# Design review: a minibinder for L-threonylcarbamoyladenylate synthase

The target, L-threonylcarbamoyladenylate synthase from Pseudomonadota: MREFSSPADASNWLKEGKILIHPTEGVWGLGCNASNSSACKKISYLKKRSDKKNFILLSPSISFVLELSAELEASQIEFLESVWPGHVTVIMQANNSLSQSLKAADNTIAIRVSDHLPIKNLLNSFNDLMVSTSANISNFPTSNSLDEVKKIFDDPDVAVYAHDNGDALKPSSIIDLKTMEYIRE

The starting binder, 68 residues long: MRPPGLTPEEERQWLRVEAVLSRFGDEYLRSPEHEGLSAEEIARAFVERLGAPERFYPAVLEDFRRRR

A model of the two together, with the target as the first chain:
């Protein structure tokens, strides 16, 4: 399995329509170019996951998110600026420029601007949306062992972005931007 | 899995519930705050947290049981 330490090399791998095992704030993720529907379907295949399940999006910046969102009030923008970059996933309405395949049936996306430095460096180099999901087979537990994750997802189209996970003891918070209610604290 | 006979408003509410389950169902089920809870208790808590109609509880419970 190929490994990349360079954000630029990992970014080129994503641009080729390939899949990364990547660090997150806590657990290993699987990601690809959000615009590449074939790569997104390959992730679902590798996880034994329904194609109808939606991914989380990782964005390089708040301004990138604002270009994809439905119209937001000033207070909503201020909220995003108060939590991002950070370990907070926000559910929001997307606009029509974003592919329907990335949206849930209610036209929402779940999106984060991470403050985990390896991911920030990757996304700054990639300068586009990356889909992300936990690096586990559907309905099975996650593993913190990179060696175990590499064995599970051993495939020519899969490489590792070889940086450490963060120190998060729990998954990201999840908030619905419309209601301002936490789904998960 | 979708509950039958939904009004248009209930259909919008169900689509929101389905989106959250699709994205976060596994993580919610396995959250440390749910350690030791039954699927029934977790599904009840989920429905309450989303403010979803009580009639959605059986479908949510079935979804969590599939994940266990």
């Amino acid at each position: 399995m190929r490994e990349f330490s360079s954000p630029a090399d990992a970014s080129n791998w994503l641009k080729e329509g390939k899949i990364l095992i990547h660090p997150t704030e806590g657990v290993w993720g699987l990601g690809c170019n959000a615009s590449n529907s074939s790569a997104c379907k390959k992730i679902s295949y590798l996880k034994k996951r329904s194609d109808k399940k939606n991914f989380i999006l990782l964005s390089p910046s708040i301004s990138f998110v604002l270009e994809l969102s439905a119209e937001l009030e000033a207070s909503q923008i201020e909220f995003l600026e108060s939590v991002w970059p950070g370990h907070v996933t926000v559910i929001m309405q997307a606009n029509n420029s974003l592919s329907q395949s990335l949206k849930a049936a209610d036209n929402t996306i779940a999106i984060r601007v991470s403050d985990h430095l390896p991911i920030k460096n990757l996304l700054n180099s990639f300068n586009d949306l990356m889909v992300s999901t936990s690096a586990n087979i559907s309905n099975f537990p996650t593993s913190n062992s990179l060696d175990e994750v590499k064995k599970i997802f051993d495939d020519p189209d899969v490489a590792v972005y070889a940086h450490d996970n963060g120190d998060a003891l729990k998954p990201s918070s999840i908030i619905d931007l419309k209601t301002m209610e936490y789904i998960r604290e | 899995m979708r509950p039958p006979g939904l009004t248009p408003e209930e259909e919008r509410q169900w689509l929101r519930v389905e989106a959250v389950l699709s994205r976060f169902g596994d993580e919610y089920l396995r959250s440390p705050e749910h350690e030791g809870l039954s699927a029934e208790e977790i599904a009840r808590a989920f429905v309450e947290r989303l403010g979803a109609p009580e009639r959605f509880y059986p479908a949510v419970l079935e979804d969590f049981r599939r994940r266990r």

Every structure and binding outcome here was predicted by computer, and none was measured.

The target site combined nonpolar strand residues (I56, I91, I109, A110, I174, I183) with polar and charged ones, including K53, N54, D176, R184 and E185. The binder met it mainly through R16, V20, S22, R23, F24 and E27 on helix 1, joined by R49 and L50 on helix 2. Each variant was made from the best design so far, called the working design, and compared with it.

## 1. L15→I, A19→V, R23→Y

I read L15→I, A19→V and R23→Y as a non-event for predicted binding. On helix 1, I15 and V19 turned glancing contacts into packing around target D106. Y23 kept the arginine's contacts with target N54, I109 and A110, added A104, and traded a hydrogen bond to the T108 side chain for one to the A110 backbone. The added packing brought no net benefit, and the starting design stayed.

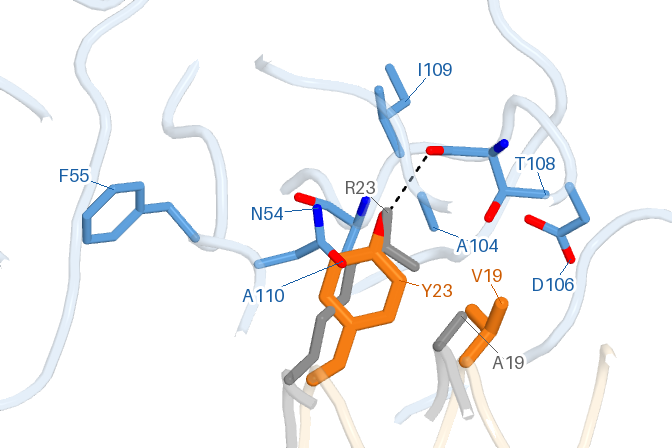
R23→Y and A19→V, with old side chains gray, new ones orange, and target residues including N54, A104 and T108 blue. In every panel, a dashed line is a polar contact in that particular model; only those that persist from model to model count as bonds in the text.

## 2. E27→T, Y28→S

With E27→T and Y28→S, the binder ended up binding better in the prediction. Binder E27 had formed a salt bridge with target R184; T27 hydrogen-bonded to it instead and rested against target P171. S28 also bonded to R184, whereas the tyrosine had only grazed target I183. Small hydroxyl groups may have fitted this edge well in this background. Both swaps were carried forward.

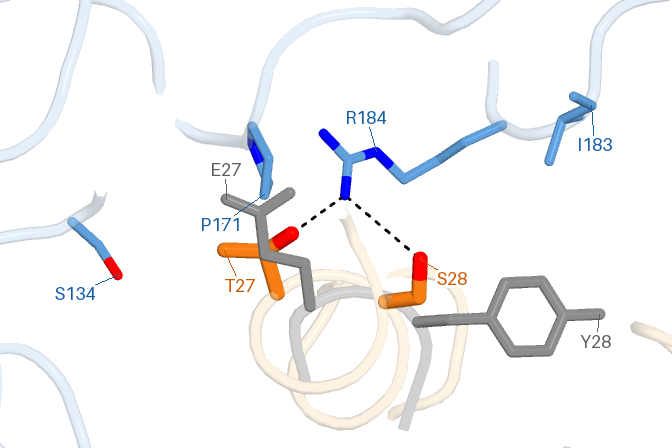
E27→T and Y28→S beside target P171, I183 and R184.

## 3. A19→I, R23→V

The predicted binding verdict on A19→I with R23→V: worsened. Binder R23 had lain against target N54, I109 and A110 while hydrogen-bonding to T108, and A19 had just brushed target A104. Valine probably lacked the necessary reach, though the variant could not be placed reliably enough to tell.

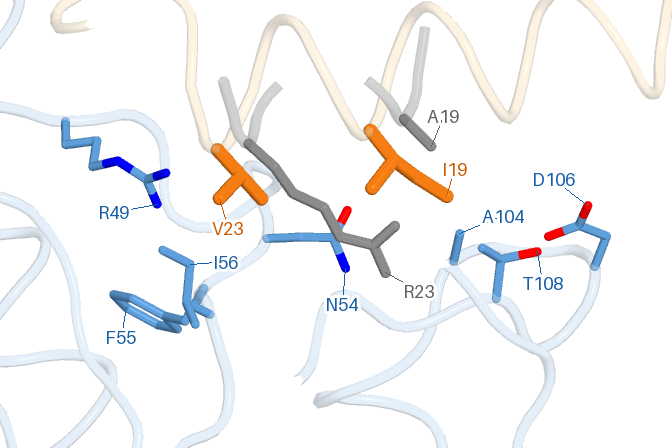
R23→V and A19→I near target N54, A104 and T108.

## 4. A19→W, S22→W, T27→E

To my eye, A19→W, S22→W and T27→E were a large loss for predicted binding, and no dependable complex emerged. Binder S22 had sat against target K53 and bonded to the N54 backbone, so tryptophans there and a turn away at 19 may have crowded the interface. Glutamate at 27 had been accommodated in the starting design, making it a less likely cause.

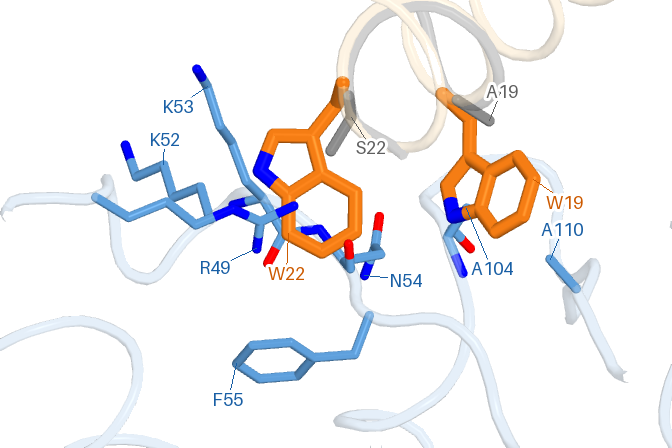
S22→W and A19→W laid onto the earlier pose, near target K53, N54 and A104.

## 5. L15→R, R16→K, E33→V

After L15→R, R16→K and E33→V, modelled binding ended up far worse, with the binder's placement uncertain. Binder L15 had touched target A105, R16 had paired with target D176, and E33 had been peripheral. Lysine kept the charge at 16 but lacked arginine's reach and forked hydrogen-bonding tip, which may have mattered alongside the new charge at 15.

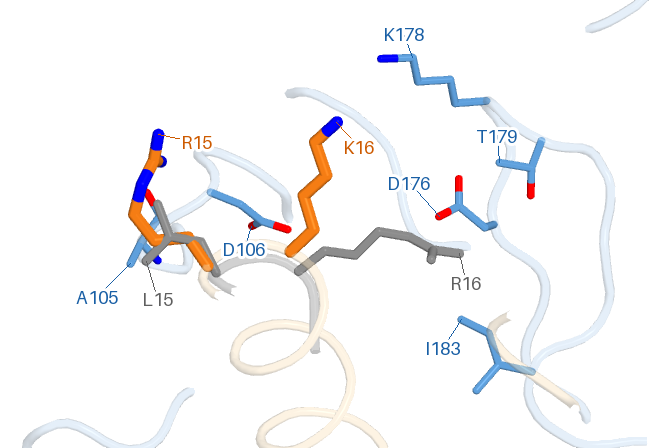
R16→K and L15→R laid onto the earlier pose, near target A105, D106 and D176.

## 6. A19→L, S22→I

The computed verdict on A19→L with S22→I: binding sharply worsened. No trustworthy arrangement was found. Isoleucine at binder position 22 replaced the hydroxyl that had bonded to the target N54 backbone with branched nonpolar bulk, plausibly a poor match for that loop. Leucine near target A104 could also have contributed.

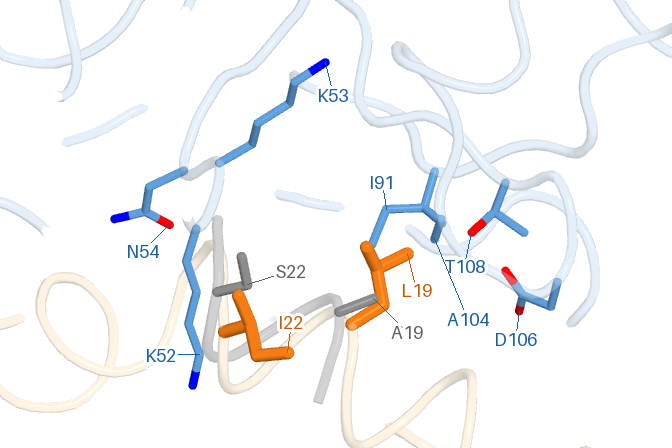
S22→I and A19→L with target K53, N54 and A104.

## 7. R30→H, E33→L, L50→P

I saw R30→H, E33→L and L50→P as a heavy loss for predicted binding, leaving no clear docking position. Binder R30 had leaned on target P141 and L50 on target I183, while E33 had skimmed target R184 and E185. Proline, lacking a backbone amide hydrogen, may have disturbed helix 2 as well as removing the leucine contact.

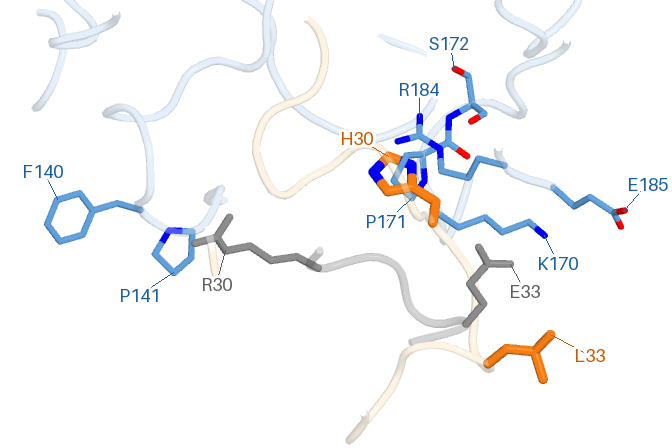
R30→H and E33→L laid onto the earlier pose, near target P141, R184 and E185.

## 8. R16→Q, R30→H, R49→E

Given R16→Q, R30→H and R49→E, the binder was expected to bind far worse. Its R16 and R49 had formed salt bridges with target D176 and E185. Neutralizing the first and reversing the second probably spoiled the match to this acidic stretch, although no reliable structure was available to confirm it.

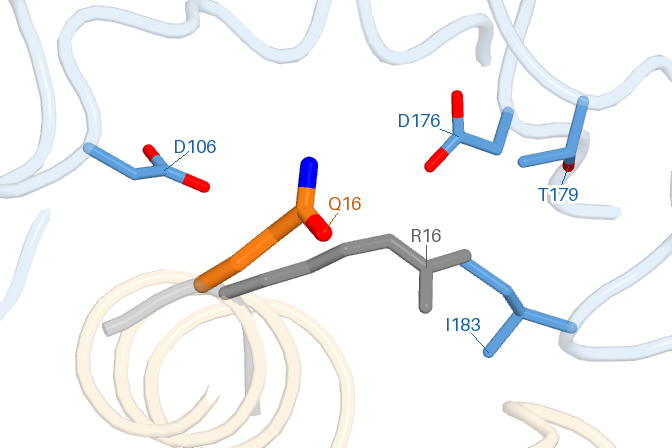
R16→Q laid onto the earlier pose, near target D106, D176 and T179.

## 9. V20→L, S31→M, R49→H

For V20→L, S31→M and R49→H, the verdict was much weaker predicted binding, with the geometry unresolved. Binder V20 and R49 had both pressed on target I183, whereas S31 had hardly reached target P171. A shorter, mostly neutral histidine was unlikely to keep the salt bridge to target E185, and leucine may have overfilled the space beside I183.

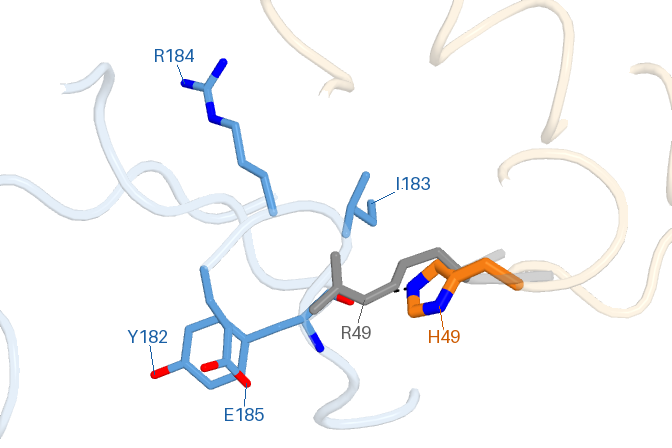
Binder R49→H beside target Y182, I183, R184 and E185.

## 10. S22→A, R23→W, L50→Y

I took S22→A, R23→W and L50→Y to be a major loss for modelled binding. The variant found no convincing seat on the target. Alanine removed the hydroxyl that had bonded to target N54, while large rings replaced the arginine by target T108 and the leucine on target I183. Lost hydrogen bonding or excess bulk could each have been responsible.

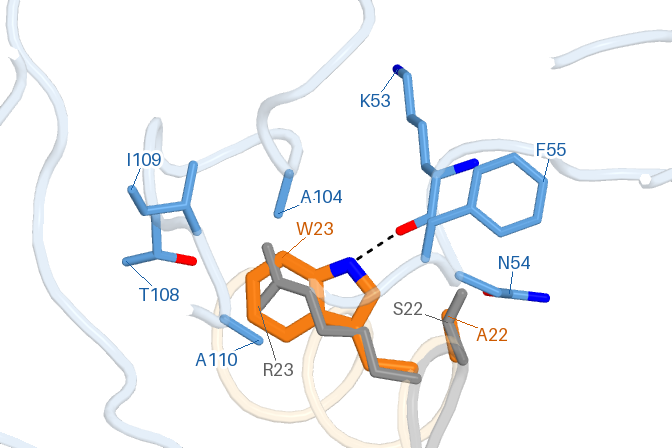
R23→W and S22→A with target N54, T108 and A110.

## 11. R23→F, S31→V, P32→H

With R23→F, S31→V and P32→H, predicted binding ended up far better. F23 gave up the arginine's hydrogen bonds and nestled among target N54, A104, T108, I109 and A110, suggesting that a nonpolar ring suited this patch. V31 settled on target P171 as binder T27 left it, while H32 lost the proline's contact with target K170.

Nearby, binder S22 exchanged a hydrogen bond with target R49 for further bonding to N54, and binder D26 gained a salt bridge to target K53. No swap could be credited alone, and all three entered the working design.

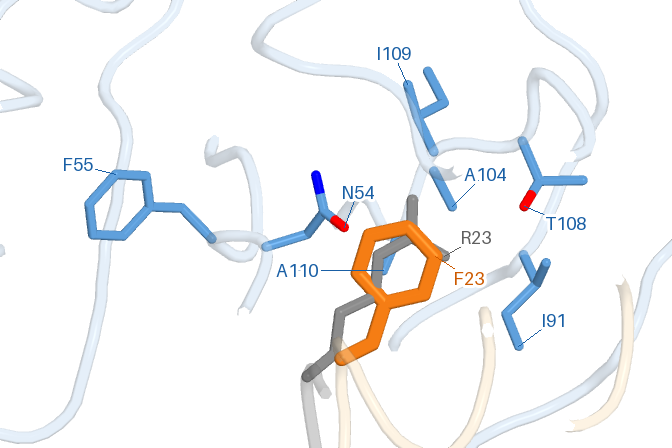
R23→F among target N54, A104, T108, I109 and A110.

## 12. S22→A, R30→W, R67→K

The verdict on S22→A, R30→W and R67→K: predicted binding greatly worsened. A22 kept the backbone-to-backbone bond with target N54 but lost the serine's side-chain bonds to K52 and N54. W30 made no lasting contact, and K67 on helix 3 met target N139, whereas the arginine had sat near the like-charged target K53. The binder shifted, separating its D26 from K53 and its T27 from target R184. The serine may have helped hold helix 1 in register.

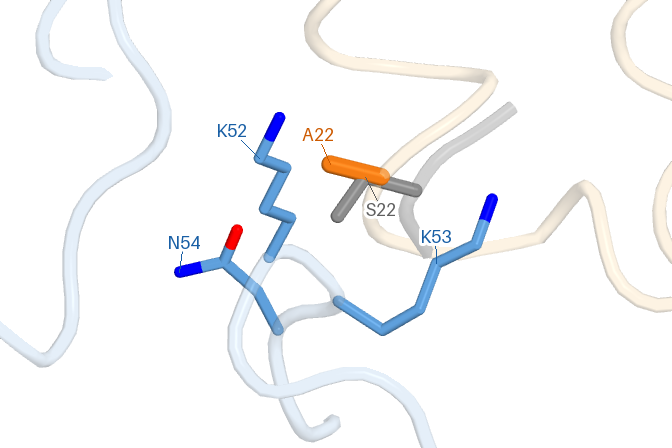
S22→A beside target K52, K53 and N54.

## 13. T27→E, S28→Y, R55→P

As I saw it, T27→E, S28→Y and R55→P were a gain for predicted binding. E27 restored the salt bridge to target R184 and lay against P171. Neither Y28 nor P55, on helix 3, held a steady target contact.

This undid the swaps of variant 2, which had also been favored. The intervening changes or an indirect effect of P55 may have made the difference; the contacts did not settle it. All three swaps were kept.

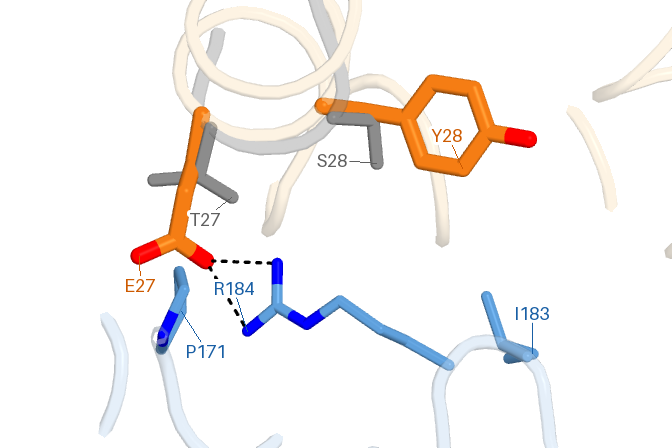
T27→E and S28→Y near target P171, I183 and R184.

## 14. S22→A, F23→A, E27→A

After S22→A, F23→A and E27→A, the binder ended up far worse in computed binding and could not be positioned with confidence. It had lost the hydroxyl facing target K52 and N54, the ring against target I109 and A110, and the charge paired with target R184. Their separate costs could not be distinguished.

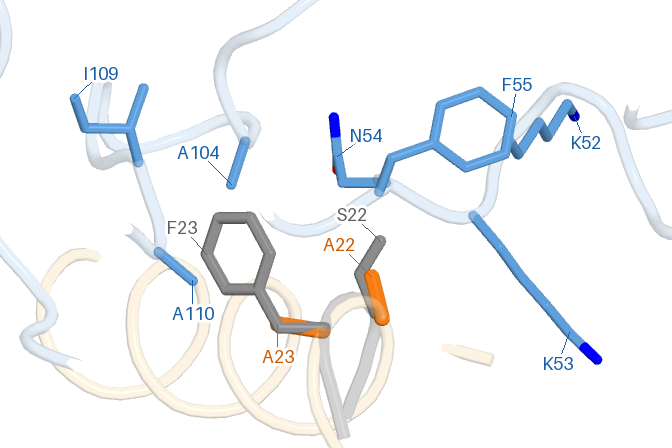
F23→A and S22→A laid onto the earlier pose, near target K52, N54 and A110.

## 15. S22→A, E27→V, H34→Y

The modelled binding verdict for S22→A, E27→V and H34→Y: much worsened, with no credible bound arrangement. Keeping binder F23 was therefore not enough. H34 had made no stable target contact, so the missing polar links to target N54 and R184 seemed the likelier explanation.

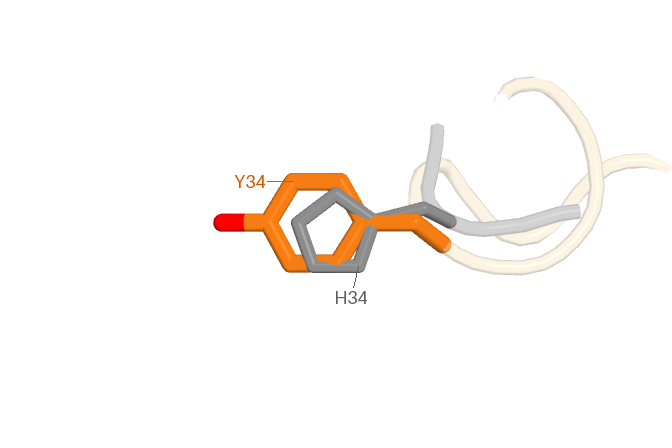
H34→Y laid onto the earlier pose, with no target residue close enough to draw.

## 16. F23→H, L50→F

I judged F23→H with L50→F a large loss for predicted binding. H23 retained most of the phenylalanine's neighbors and hydrogen-bonded to target T108. F50 stayed on target I183, although binder R49 no longer packed there, and binder R16 gained a salt bridge to target E181. These contacts did not explain so large a drop; burying a polar ring or crowding I183 may have been costly.

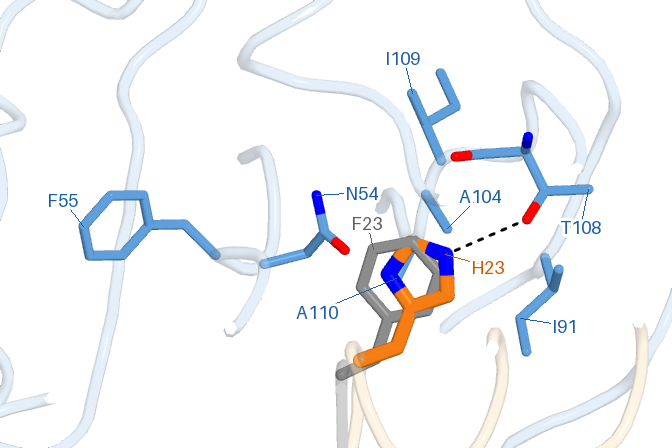
F23→H among target N54, A104, T108 and A110.

## 17. F24→L, V31→L, R67→A

As for F24→L, V31→L and R67→A, predicted binding ended up worse. Binder F24 had spanned target I56, T89, I91, A110 and I174, but leucine reached only I174. Binder F23 picked up I91, while S22 lost its bond to the target K52 backbone. L31 still met target P171, and A67 removed a like charge near target K53 and bonded through its backbone to N139. The thinner packing at 24 seemed the likeliest cause, and the working design stood.

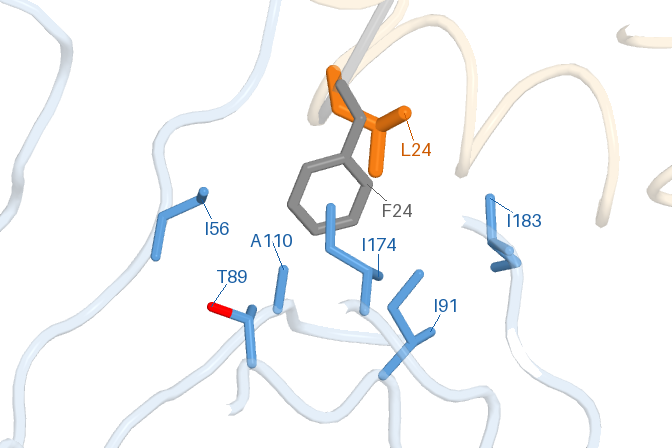
F24→L with target I56, T89, I91, A110 and I174.

## The resulting design

Variant 13 was the best overall: MRPPGLTPEEERQWLRVEAVLSFFGDEYLRVHEHEGLSAEEIARAFVERLGAPEPFYPAVLEDFRRRR

It differed from the start by R23→F, S31→V, P32→H and R55→P. Its predicted binding was far better, and its interface was modelled with confidence.

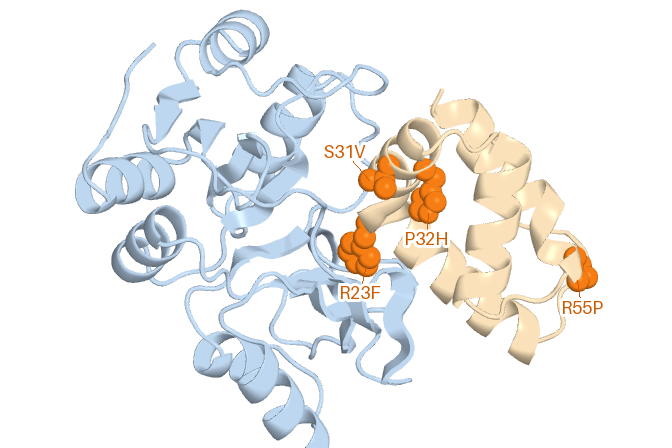
The final complex, with the target pale blue, the binder pale orange, and side chains that differ from the start as orange spheres.

## What this target wants from a binder

The predictions favored a nonpolar center on helix 1, with binder F23 against target A104 and T108 to A110, and F24 across target I56, I91 and I174. Beside it, they favored a small hydrogen-bonding serine at 22 for the target's K52 to N54 loop. Moderate aliphatic side chains completed the packing: binder V20 and L50 on target I183, and V31 on target P171.

Around that center, the favored design paired binder R16, D26, E27 and R49 with target D176, K53, R184 and E185, respectively. Threonine also served at 27 in an earlier background.

Because swaps always came in groups, the cautions remained inferences. The predictions went against variants that replaced S22, shrank F24, gave up binder R16 or R49, or put proline or an aromatic ring at 50. At 23, variants with alanine, valine, histidine or tryptophan fared worse, the one with tyrosine held level against arginine, and phenylalanine was the best-supported choice.